# Mutating a helical minibinder against a Micrococcales putative response regulator

The target, a putative response regulator from Micrococcales (possibly just one domain of it): MTAAEGAHEHTGESRSHQATHRVRVLVYSDDRTTREAVRMAVGRRPSRDVEVESWLECATADAVMLAAQSGDHDILVLDGEATPYGGLGLCRELKHSIYQCPPVIVLTARPQDAWLASWSYADHAVPQPLDPMAMADAIARVARRREAIGAGSDNSAH

The starting binder, 72 residues long: DDDDKDERRDLKRRFKDWEQELMRQMDEHIKDDDDDDEDDEDTRKYAYKLLRRFQREFRRIIRIKARKERRQ

Predicted complex (target, then binder):
């Protein structure tokens, strides 16, 4: 007769804190301060259920195009104000040419410029100057939407 | 050289499509916006700035794609 009851209820604490959505994020801007602001705003855990597994920082459109072809990234964050190549036009080209292009968040110049995300076919827009809560929320929302849809790309027009 | 001529024609067509769609969506955005004329004028200035940048960016992006295809 074994009396192995009671003492086994220590496990709930660590297991209930694992993130459900893990994403690898690429961030593009020619400006290092902008890339840092995005990373700091989002952190490792932008929400309880979302974790950023890794970051790739790109300073040039060339690097973004090459990295996007690899399929090793789940979310792209593109600075619409980057130079010489702005993230809005780059997003439009990525969506046109990259098979199953990951969801894209564009950083816009003003809050009222969200319509430019639609023009660029971006999945979400965050205005600058960055509000850390808005940036973290954008990552979390896109991460949940990407995994809820499953294996298929959601590039269909709705 | 015929391939280069075809690529230039395709680039011009794609840029014109980008331009037309940007202007269309800008006009729709301005019509739906309750903001005053100052915000509308700033939006138009920004859209024209984007169009000038897109002409330069478009050529560079195409060269990036061409390099990638050759490596494959």
């Amino acid at each position: 007769m074994t009396a192995a009851e009671g003492a086994h209820e220590h496990t709930g604490e660590s297991r209930s804190h694992q993130a459900t959505h893990r994403v690898r994020v690429l961030v593009y801007s020619d400006d290092r301060t902008t890339r840092e602001a995005v990373r700091m705003a989002v952190g490792r855990r932008p929400s309880r259920d979302v974790e950023v597994e890794s970051w790739l920082e790109c300073a040039t459109a060339d690097a973004v195009m090459l990295a996007a072809q690899s399929g090793d990234h789940d979310i792209l964050v593109l600075d619409g104000e980057a130079t010489p190549y702005g993230g809005l036009g780059l997003c439009r080209e990525l969506k046109h040419s990259i098979y199953q292009c990951p969801p894209v968040i564009v950083l816009t110049a003003r809050p009222q410029d969200a319509w430019l995300a639609s023009w660029s076919y971006a999945d979400h827009a965050v205005p600058q100057p960055l509000d850390p809560m808005a940036m973290a929320d954008a990552i979390a929302r896109v991460a949940r939407r990407r995994e809820a849809i499953g294996a298929g790309s959601d590039n269909s027009a709705h | 050289d015929d391939d280069d001529k075809d690529e230039r024609r395709d680039l011009k067509r794609r840029f014109k499509d980008w331009e037309q769609e940007l202007m269309r969506q800008m006009d729709e955005h301005i019509k739906d916006d309750d903001d005053d004329d100052e915000d509308d004028e700033d939006t138009r200035k920004y859209a024209y700035k984007l169009l000038r940048r897109f002409q330069r960016e478009f050529r560079r992006i195409i060269r990036i794609k061409a390099r990638k295809e050759r490596r494959q």

The site combines helices and loops. The target's helices offer a hydrophobic patch of Leu88, Trp115, Leu116 and Trp119, with Arg92, Glu93 and His96 alongside. Its loops supply Glu81, an exposed Tyr85, Arg110 and several accessible backbone groups.

The binder meets this surface with two helices. Helix 1 lies along the target's tryptophans and reaches Glu93 and His96, while helix 2 covers the leucines and the loops. All structures and changes in binding here are computed, and none has been checked by experiment. Mutations always refer to the binder, and each trial is compared with the current lead, initially the starting design.

## Trial 1: Glu21Arg + Glu57Leu

Glu21Arg + Glu57Leu is predicted to be a much worse binder. In the lead, Glu21 on helix 1 rests against the target's Trp119, while Glu57 on helix 2 touches the target's Tyr85 and hydrogen bonds to its Gly86 backbone. The variant has no reliable bound structure. Leucine's side chain cannot make that hydrogen bond, and arginine reverses a charge, so either could be responsible.

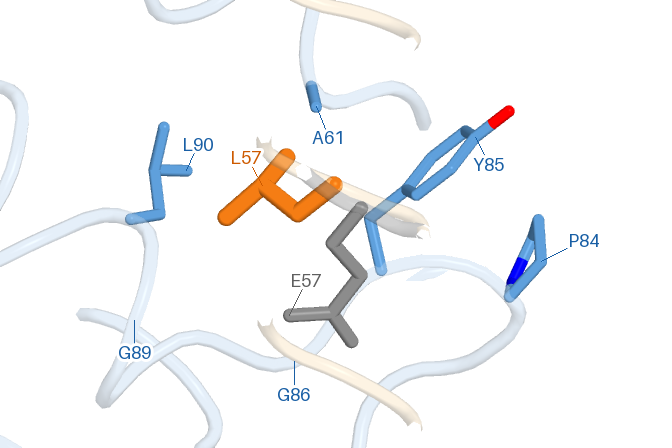
Glu57Leu near the target's Tyr85, Gly86 and Leu90, with the old side chain gray, the new one orange and target residues blue. Dashes in these pictures mark polar contacts in a single prediction; the text follows the consensus of the predictions, so the two can differ.

## Trial 2: Glu21Ser + Tyr46Trp

Glu21Ser + Tyr46Trp seems to hurt predicted binding badly. Tyr46 on helix 2 sits against the target's Glu81, Ala109 and Leu116 and hydrogen bonds to Glu81. Tryptophan is bulkier and lacks the hydroxyl, while serine at 21 offers the target's Trp119 little surface. The model finds no convincing complex, and the two effects cannot be separated.

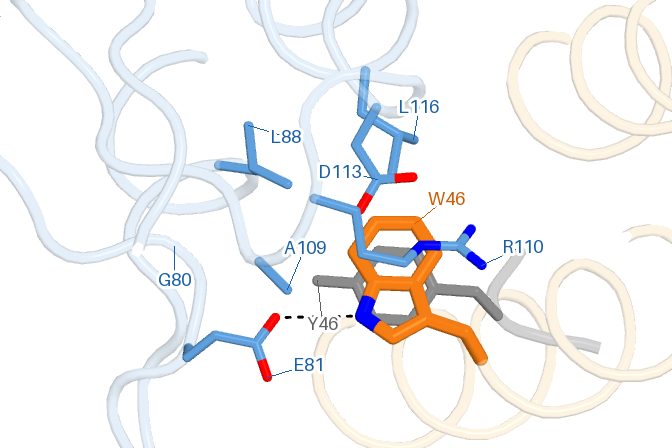
Tyr46Trp among the target's Glu81, Ala109, Arg110 and Leu116.

## Trial 3: Gln25Met + Arg53Tyr

The Gln25Met + Arg53Tyr change is predicted to hurt binding. Gln25 on helix 1 touches the target's Trp115 and Trp119 and hydrogen bonds to the Trp119 backbone. Arg53 on helix 2 bonds to the backbone of the target's Ala82. The variant's placement is uncertain, but methionine cannot stand in for an amide, nor tyrosine easily for a flexible, charged donor.

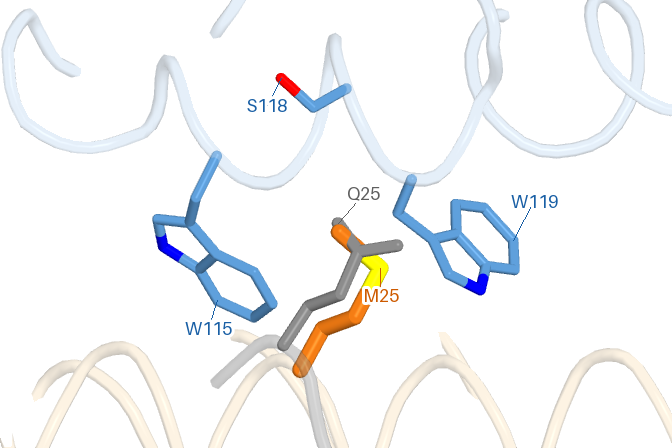
Gln25Met beside the target's Trp115, Ser118 and Trp119.

## Trial 4: Arg60Tyr + Ile61Val

Predicted affinity for Arg60Tyr + Ile61Val is essentially unaltered, so the lead stays. On helix 2, Arg60 has no consistent partner, whereas Tyr60 lies against the target's Pro84 and Tyr85. Val61 keeps isoleucine's contact with Tyr85.

Elsewhere, the binder's Arg53 gains a salt bridge to the target's Glu81, but its His29 and Thr43 lose hydrogen bonds to the target's Gln112 and Arg110. The gains and losses may simply cancel.

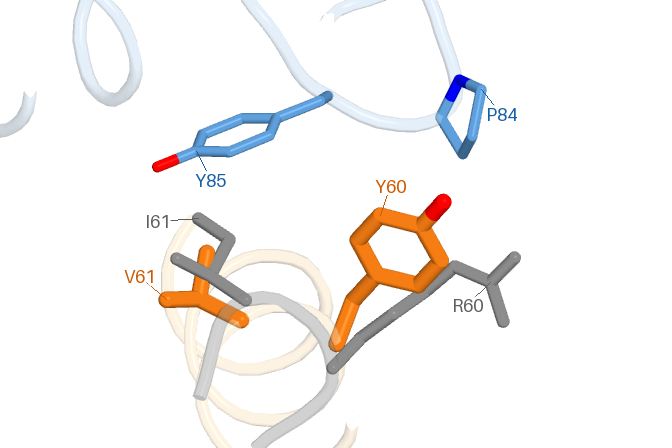
Arg60Tyr + Ile61Val by the target's Pro84 and Tyr85, with the old binder laid onto the new pose.

## Trial 5: Asp39Tyr + Lys68His

Asp39Tyr + Lys68His is probably a neutral change in the model, and is not kept. These positions lie toward opposite ends of helix 2. Asp39 only grazes the target's Arg110, while Tyr39 meets its Gln112. His68 hydrogen bonds to the target's Asp62, where lysine had no stable contact. As in trial 4, the binder's Arg53 gains a salt bridge while His29 and Thr43 lose their hydrogen bonds. Extra contacts at the rim need not add up to a net gain.

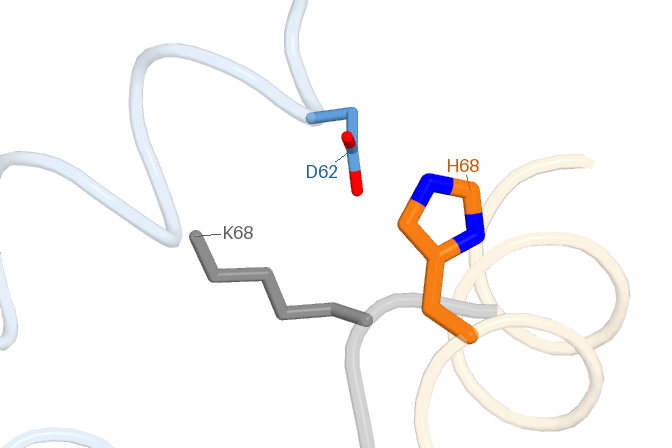
Lys68His next to the target's Asp62, with the old binder laid onto the new pose.

## Trial 6: Arg53Phe

Arg53Phe appears to weaken predicted binding sharply, leaving no dependable pose. Phenylalanine has neither a charge nor a side-chain donor to replace arginine's bond to the target's Ala82 backbone. Together with the tyrosine in trial 3, this suggests that the polar loop suits a long, positive side chain better than a ring.

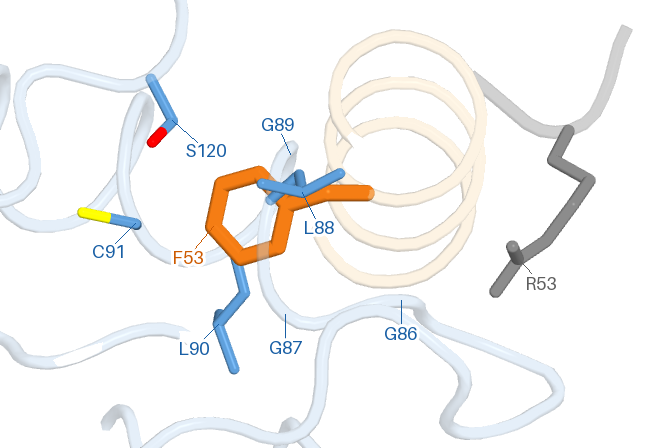
Arg53Phe near the target's Gly86, Gly87 and Leu88, with the variant laid onto the earlier design's pose.

## Trial 7: Glu57Thr + Arg60Leu

The Glu57Thr + Arg60Leu change is predicted to help binding greatly, and becomes the current lead. Thr57 keeps both the contact with the target's Tyr85 and the hydrogen bond to its Gly86 backbone, and adds a contact with its Leu90. Leu60 settles against Tyr85, which Arg60 did not steadily reach. Plausibly, threonine supplies the polar bond without a charge while leucine covers an exposed ring, though neither is tested alone.

Other contacts shift too. The binder's Trp18 trades packing on the target's Gly89 and Trp119 for Glu93 and His96. The binder's Arg53 forms a salt bridge with the target's Glu81, and its Gln25 loses the backbone hydrogen bond.

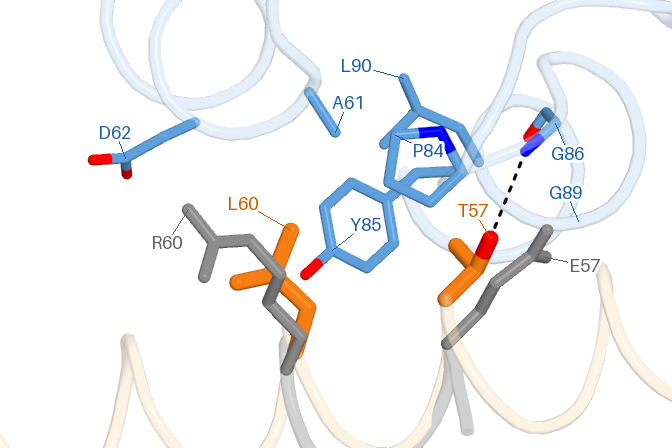
Glu57Thr + Arg60Leu around the target's Tyr85, Gly86 and Leu90.

## Trial 8: Arg63Gln + Ile64Phe

Predicted affinity for Arg63Gln + Ile64Phe is severely compromised. Late in helix 2, Arg63 just brushes the target's Tyr85, and Ile64 fits against its Asp62 and Met65. The variant cannot be placed with confidence. A large ring may crowd that spot, although losing a positive charge near Asp62 could also matter.

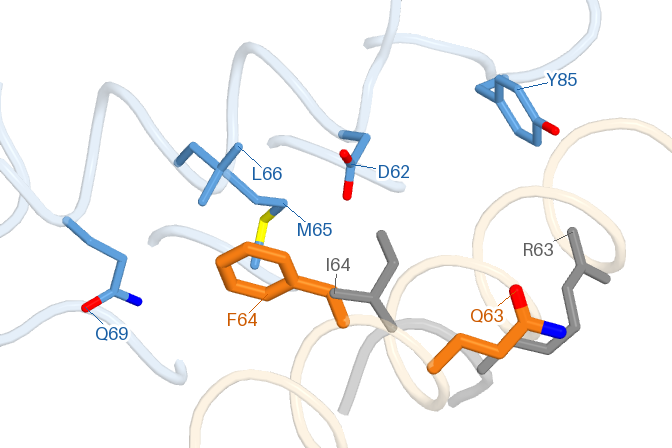
Arg63Gln + Ile64Phe near the target's Asp62, Met65 and Tyr85.

## Trial 9: Ile61Leu

Ile61Leu is expected to be a much worse binder. In the current lead, Ile61 contacts the target's Met65 and Glu93. Leucine keeps Glu93 but swaps Met65 for Tyr85. The binder's Trp18, Arg53 and Arg56 also lose packing against the target's His96, Gly86 and Tyr85, respectively, while its Gln25 regains Trp119.

Moving one methyl group apparently disturbs the wider fit. Valine, which branches at the beta carbon like isoleucine, is tolerated in trial 4, although with a second mutation and an earlier lead.

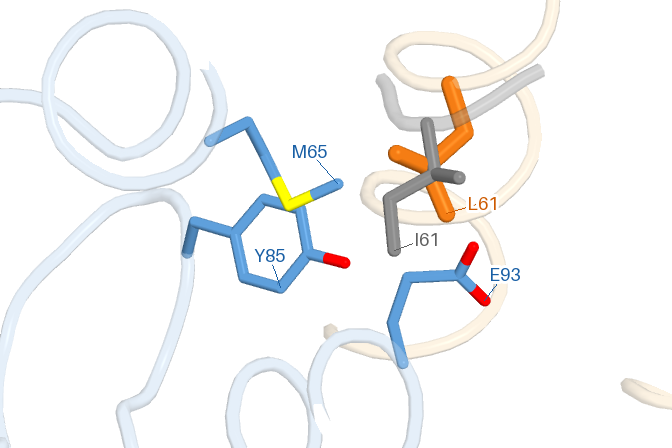
Ile61Leu among the target's Met65, Tyr85 and Glu93.

## Trial 10: Glu21Asp

Glu21Asp seems to do serious harm to predicted binding, and no trustworthy complex emerges. Glu21 now only skims the target's Trp119, so the existing contacts hardly explain this. The target's Arg92 is nearby, however, and a long acidic side chain may suit it. That would fit the results with arginine and serine as well. Aspartate is also a poorer helix former than glutamate.

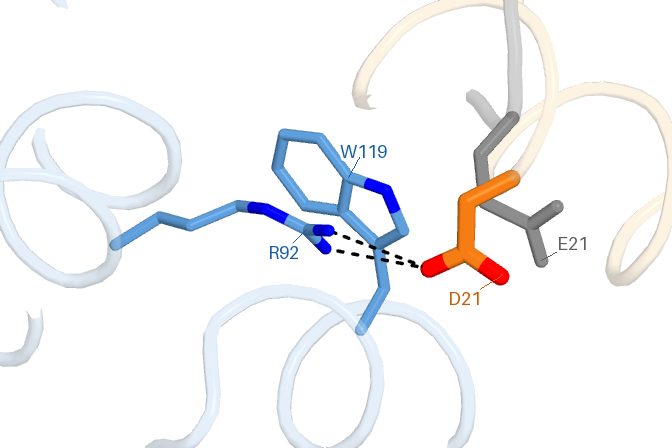
Glu21Asp near the target's Arg92 and Trp119.

## Trial 11: Gln25Met + Phe54Tyr

The Gln25Met + Phe54Tyr change is predicted to hurt binding greatly. Gln25 lies on the target's Trp115, and Phe54, midway along helix 2, nestles against its Leu88, Gly89, Leu116 and Trp119. The variant has no well-defined pose. The added hydroxyl may not fit that hydrophobic patch, but Gln25Met has already appeared in one unfavorable pair and could share the blame.

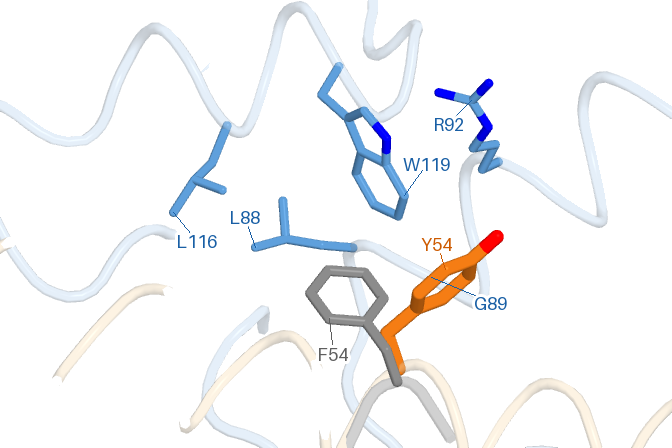
Phe54Tyr facing the target's Leu88, Gly89, Leu116 and Trp119.

## Trial 12: Phe54Met

Predicted affinity for Phe54Met is heavily compromised. Methionine replaces the flat ring on the target's Leu88, Gly89, Leu116 and Trp119 with a flexible chain, and the model no longer settles on a bound arrangement. Being hydrophobic is apparently not enough here, so shape may matter.

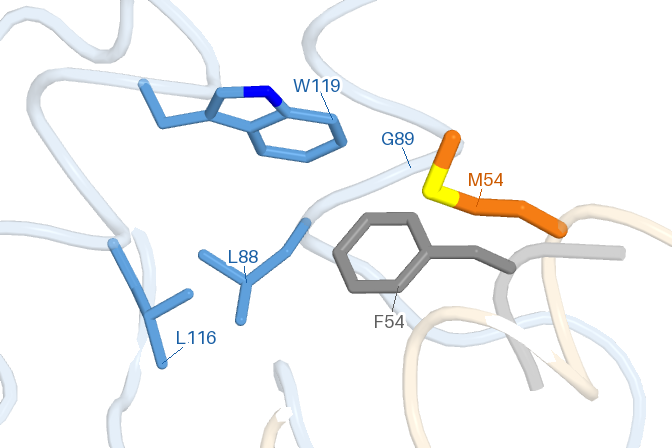
Phe54Met beside the target's Leu88, Gly89, Leu116 and Trp119.

## Trial 13: Arg14Met

Arg14Met is, by prediction, a far worse binder. Arg14 on helix 1 forms a salt bridge with the target's Glu93, and both stacks against and hydrogen bonds to its His96. Methionine offers length but no charge or donor. The loss of a credible pose suggests that these polar interactions anchor this end of the helix.

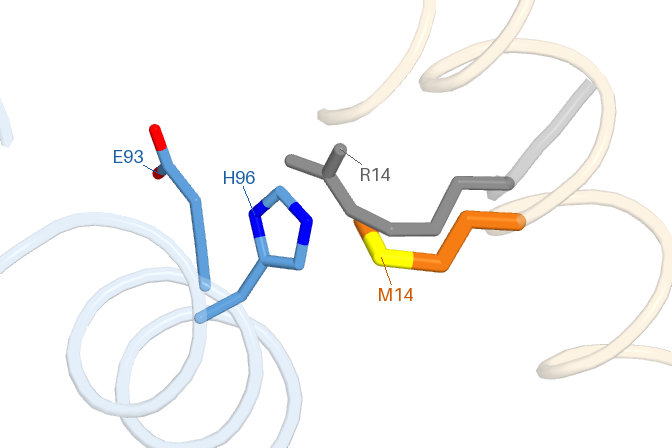
Arg14Met next to the target's Glu93 and His96.

## Trial 14: Phe15Leu

Phe15Leu seems to damage modelled binding severely, again with no reliable complex. Phe15 on helix 1 touches only the target's Glu93, which is little to explain so large an effect. The ring may also brace the binder's helices against each other, though the interface contacts cannot show that.

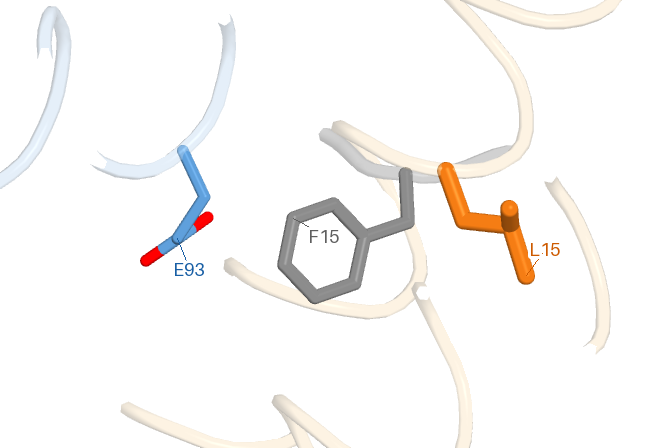
Phe15Leu beside the target's Glu93.

## Trial 15: Gln25Val + Thr57Met

The Gln25Val + Thr57Met change is predicted to reduce binding steeply, and the variant's position is unresolved. Valine shortens the side chain lying on the target's Trp115. Methionine removes the hydroxyl of Thr57, which sits by the target's Tyr85 and Leu90 and bonds to its Gly86 backbone. As with leucine in trial 1, a nonpolar residue at 57 fares poorly, but both observations involve a second mutation.

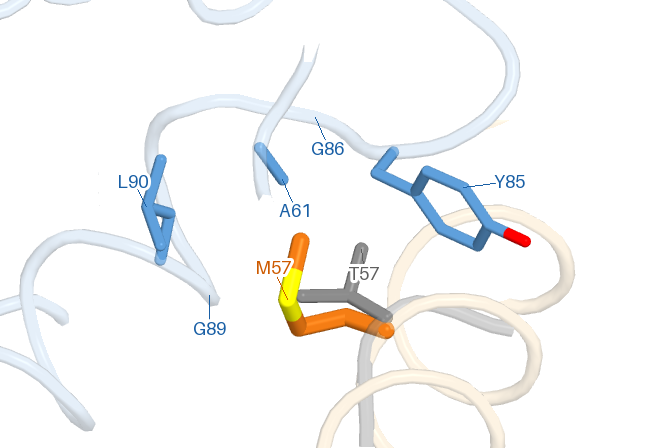
Thr57Met among the target's Tyr85, Gly86 and Leu90.

## Trial 16: Thr43Glu

Predicted affinity for Thr43Glu is improved, making it the current lead. Thr43, early in helix 2, no longer has a steady target contact by this stage. Glutamate reaches the target's Arg110 and forms a salt bridge, the likely source of the gain. The binder's Tyr46 also comes to rest on Arg110, while its Thr57 loses touch with the target's Leu90.

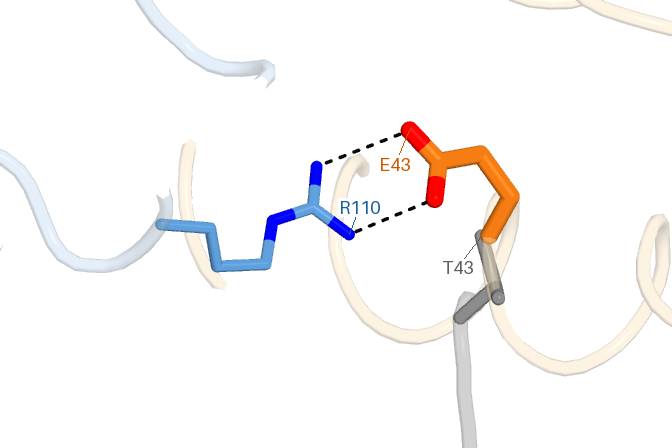
Thr43Glu next to the target's Arg110.

## Trial 17: Ile30Leu + Phe54Thr

Ile30Leu + Phe54Thr is predicted to be a better binder, and takes over as the current lead. Position 30 on helix 1 makes no steady target contact with either residue. Thr54 gives up phenylalanine's extensive packing and only grazes the target's Gly89 and Trp119.

Three hydrogen bonds appear elsewhere: the binder's Trp18 to the target's Trp119 through backbone, Tyr46 to the target's Glu81, and Arg53 to the target's Ala82 backbone. Tyr46 loses one to the target's Asp113. A short side chain at 54 may let the helices reseat in a way that tyrosine and methionine do not. That is only an inference, and Leu30 could contribute from within the binder.

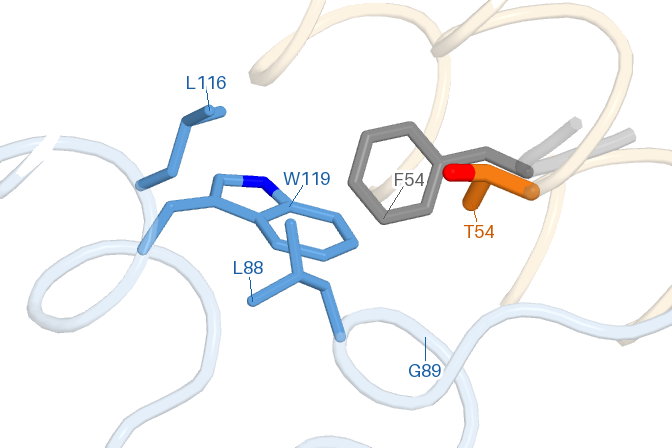
Phe54Thr facing the target's Leu88, Gly89, Leu116 and Trp119.

## Trial 18: Asp3Ala

Asp3Ala seems not to matter for predicted binding, and is not carried forward. The position lies near the binder's N-terminus, and neither side chain makes a steady contact with the target.

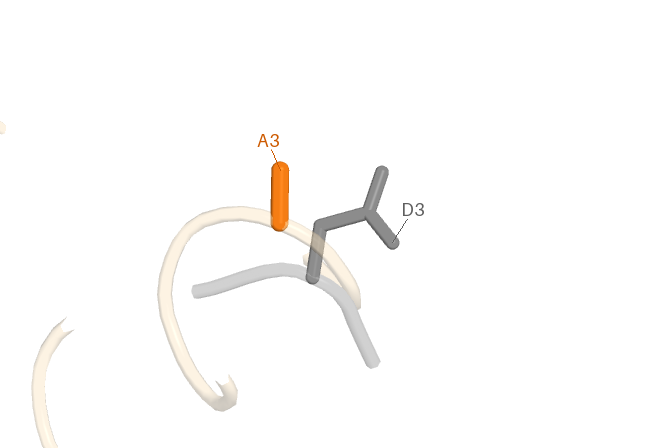
Asp3Ala, with no target residue close enough to be drawn.

## The resulting design

The best design overall is the one from trial 17, carrying Ile30Leu + Thr43Glu + Phe54Thr + Glu57Thr + Arg60Leu. It is predicted to bind far better than the starting design, with a confidently modelled interface.

Its sequence: DDDDKDERRDLKRRFKDWEQELMRQMDEHLKDDDDDDEDDEDERKYAYKLLRRTQRTFRLIIRIKARKERRQ

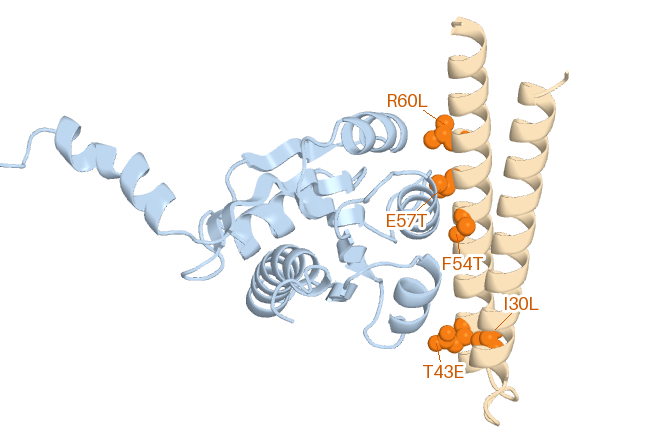
The whole final complex, with the target pale blue, the binder pale orange and the side chains that differ from the start as orange spheres.

## What this target wants from a binder

The predictions favor a hydrophobic center surrounded by matched charges. The binder's Leu22, Gln25, Met26 and His29 cover the target's Trp115, its Leu50 meets the target's Leu88 and Leu116, and its Phe58 lies on the target's Gly89 and Trp119. The binder's Trp18 spans the target's Arg92, Glu93 and His96. Apart from Gln25, these are untested, so their roles rest on the modelled structure.

For the charges, the predictions favor binder arginines at 14 and 53, facing the target's Glu93 and Glu81, and glutamates at 21 and 43, which in the final model pair with its Arg92 and Arg110. Each of these four has support from a single mutation. The binder's Lys65 and Arg67 add salt bridges to the target's Glu93 and Asp62.

Around the target's Tyr85 and Gly86, the favored combination is a small hydrogen-bonding threonine at 57 with leucine at 60, next to isoleucine at 61. Phenylalanine is preferred to leucine at 15. Position 54 can be as small as threonine, at least alongside Leu30.

The predictions argue against replacing polar anchors with hydrophobic residues, against methionine at 54 and, less firmly, against larger rings at 46, 54 and 64. Even conservative swaps such as Glu21Asp and Ile61Leu carry large predicted costs, so a side chain's reach and branching deserve as much attention as its chemical class.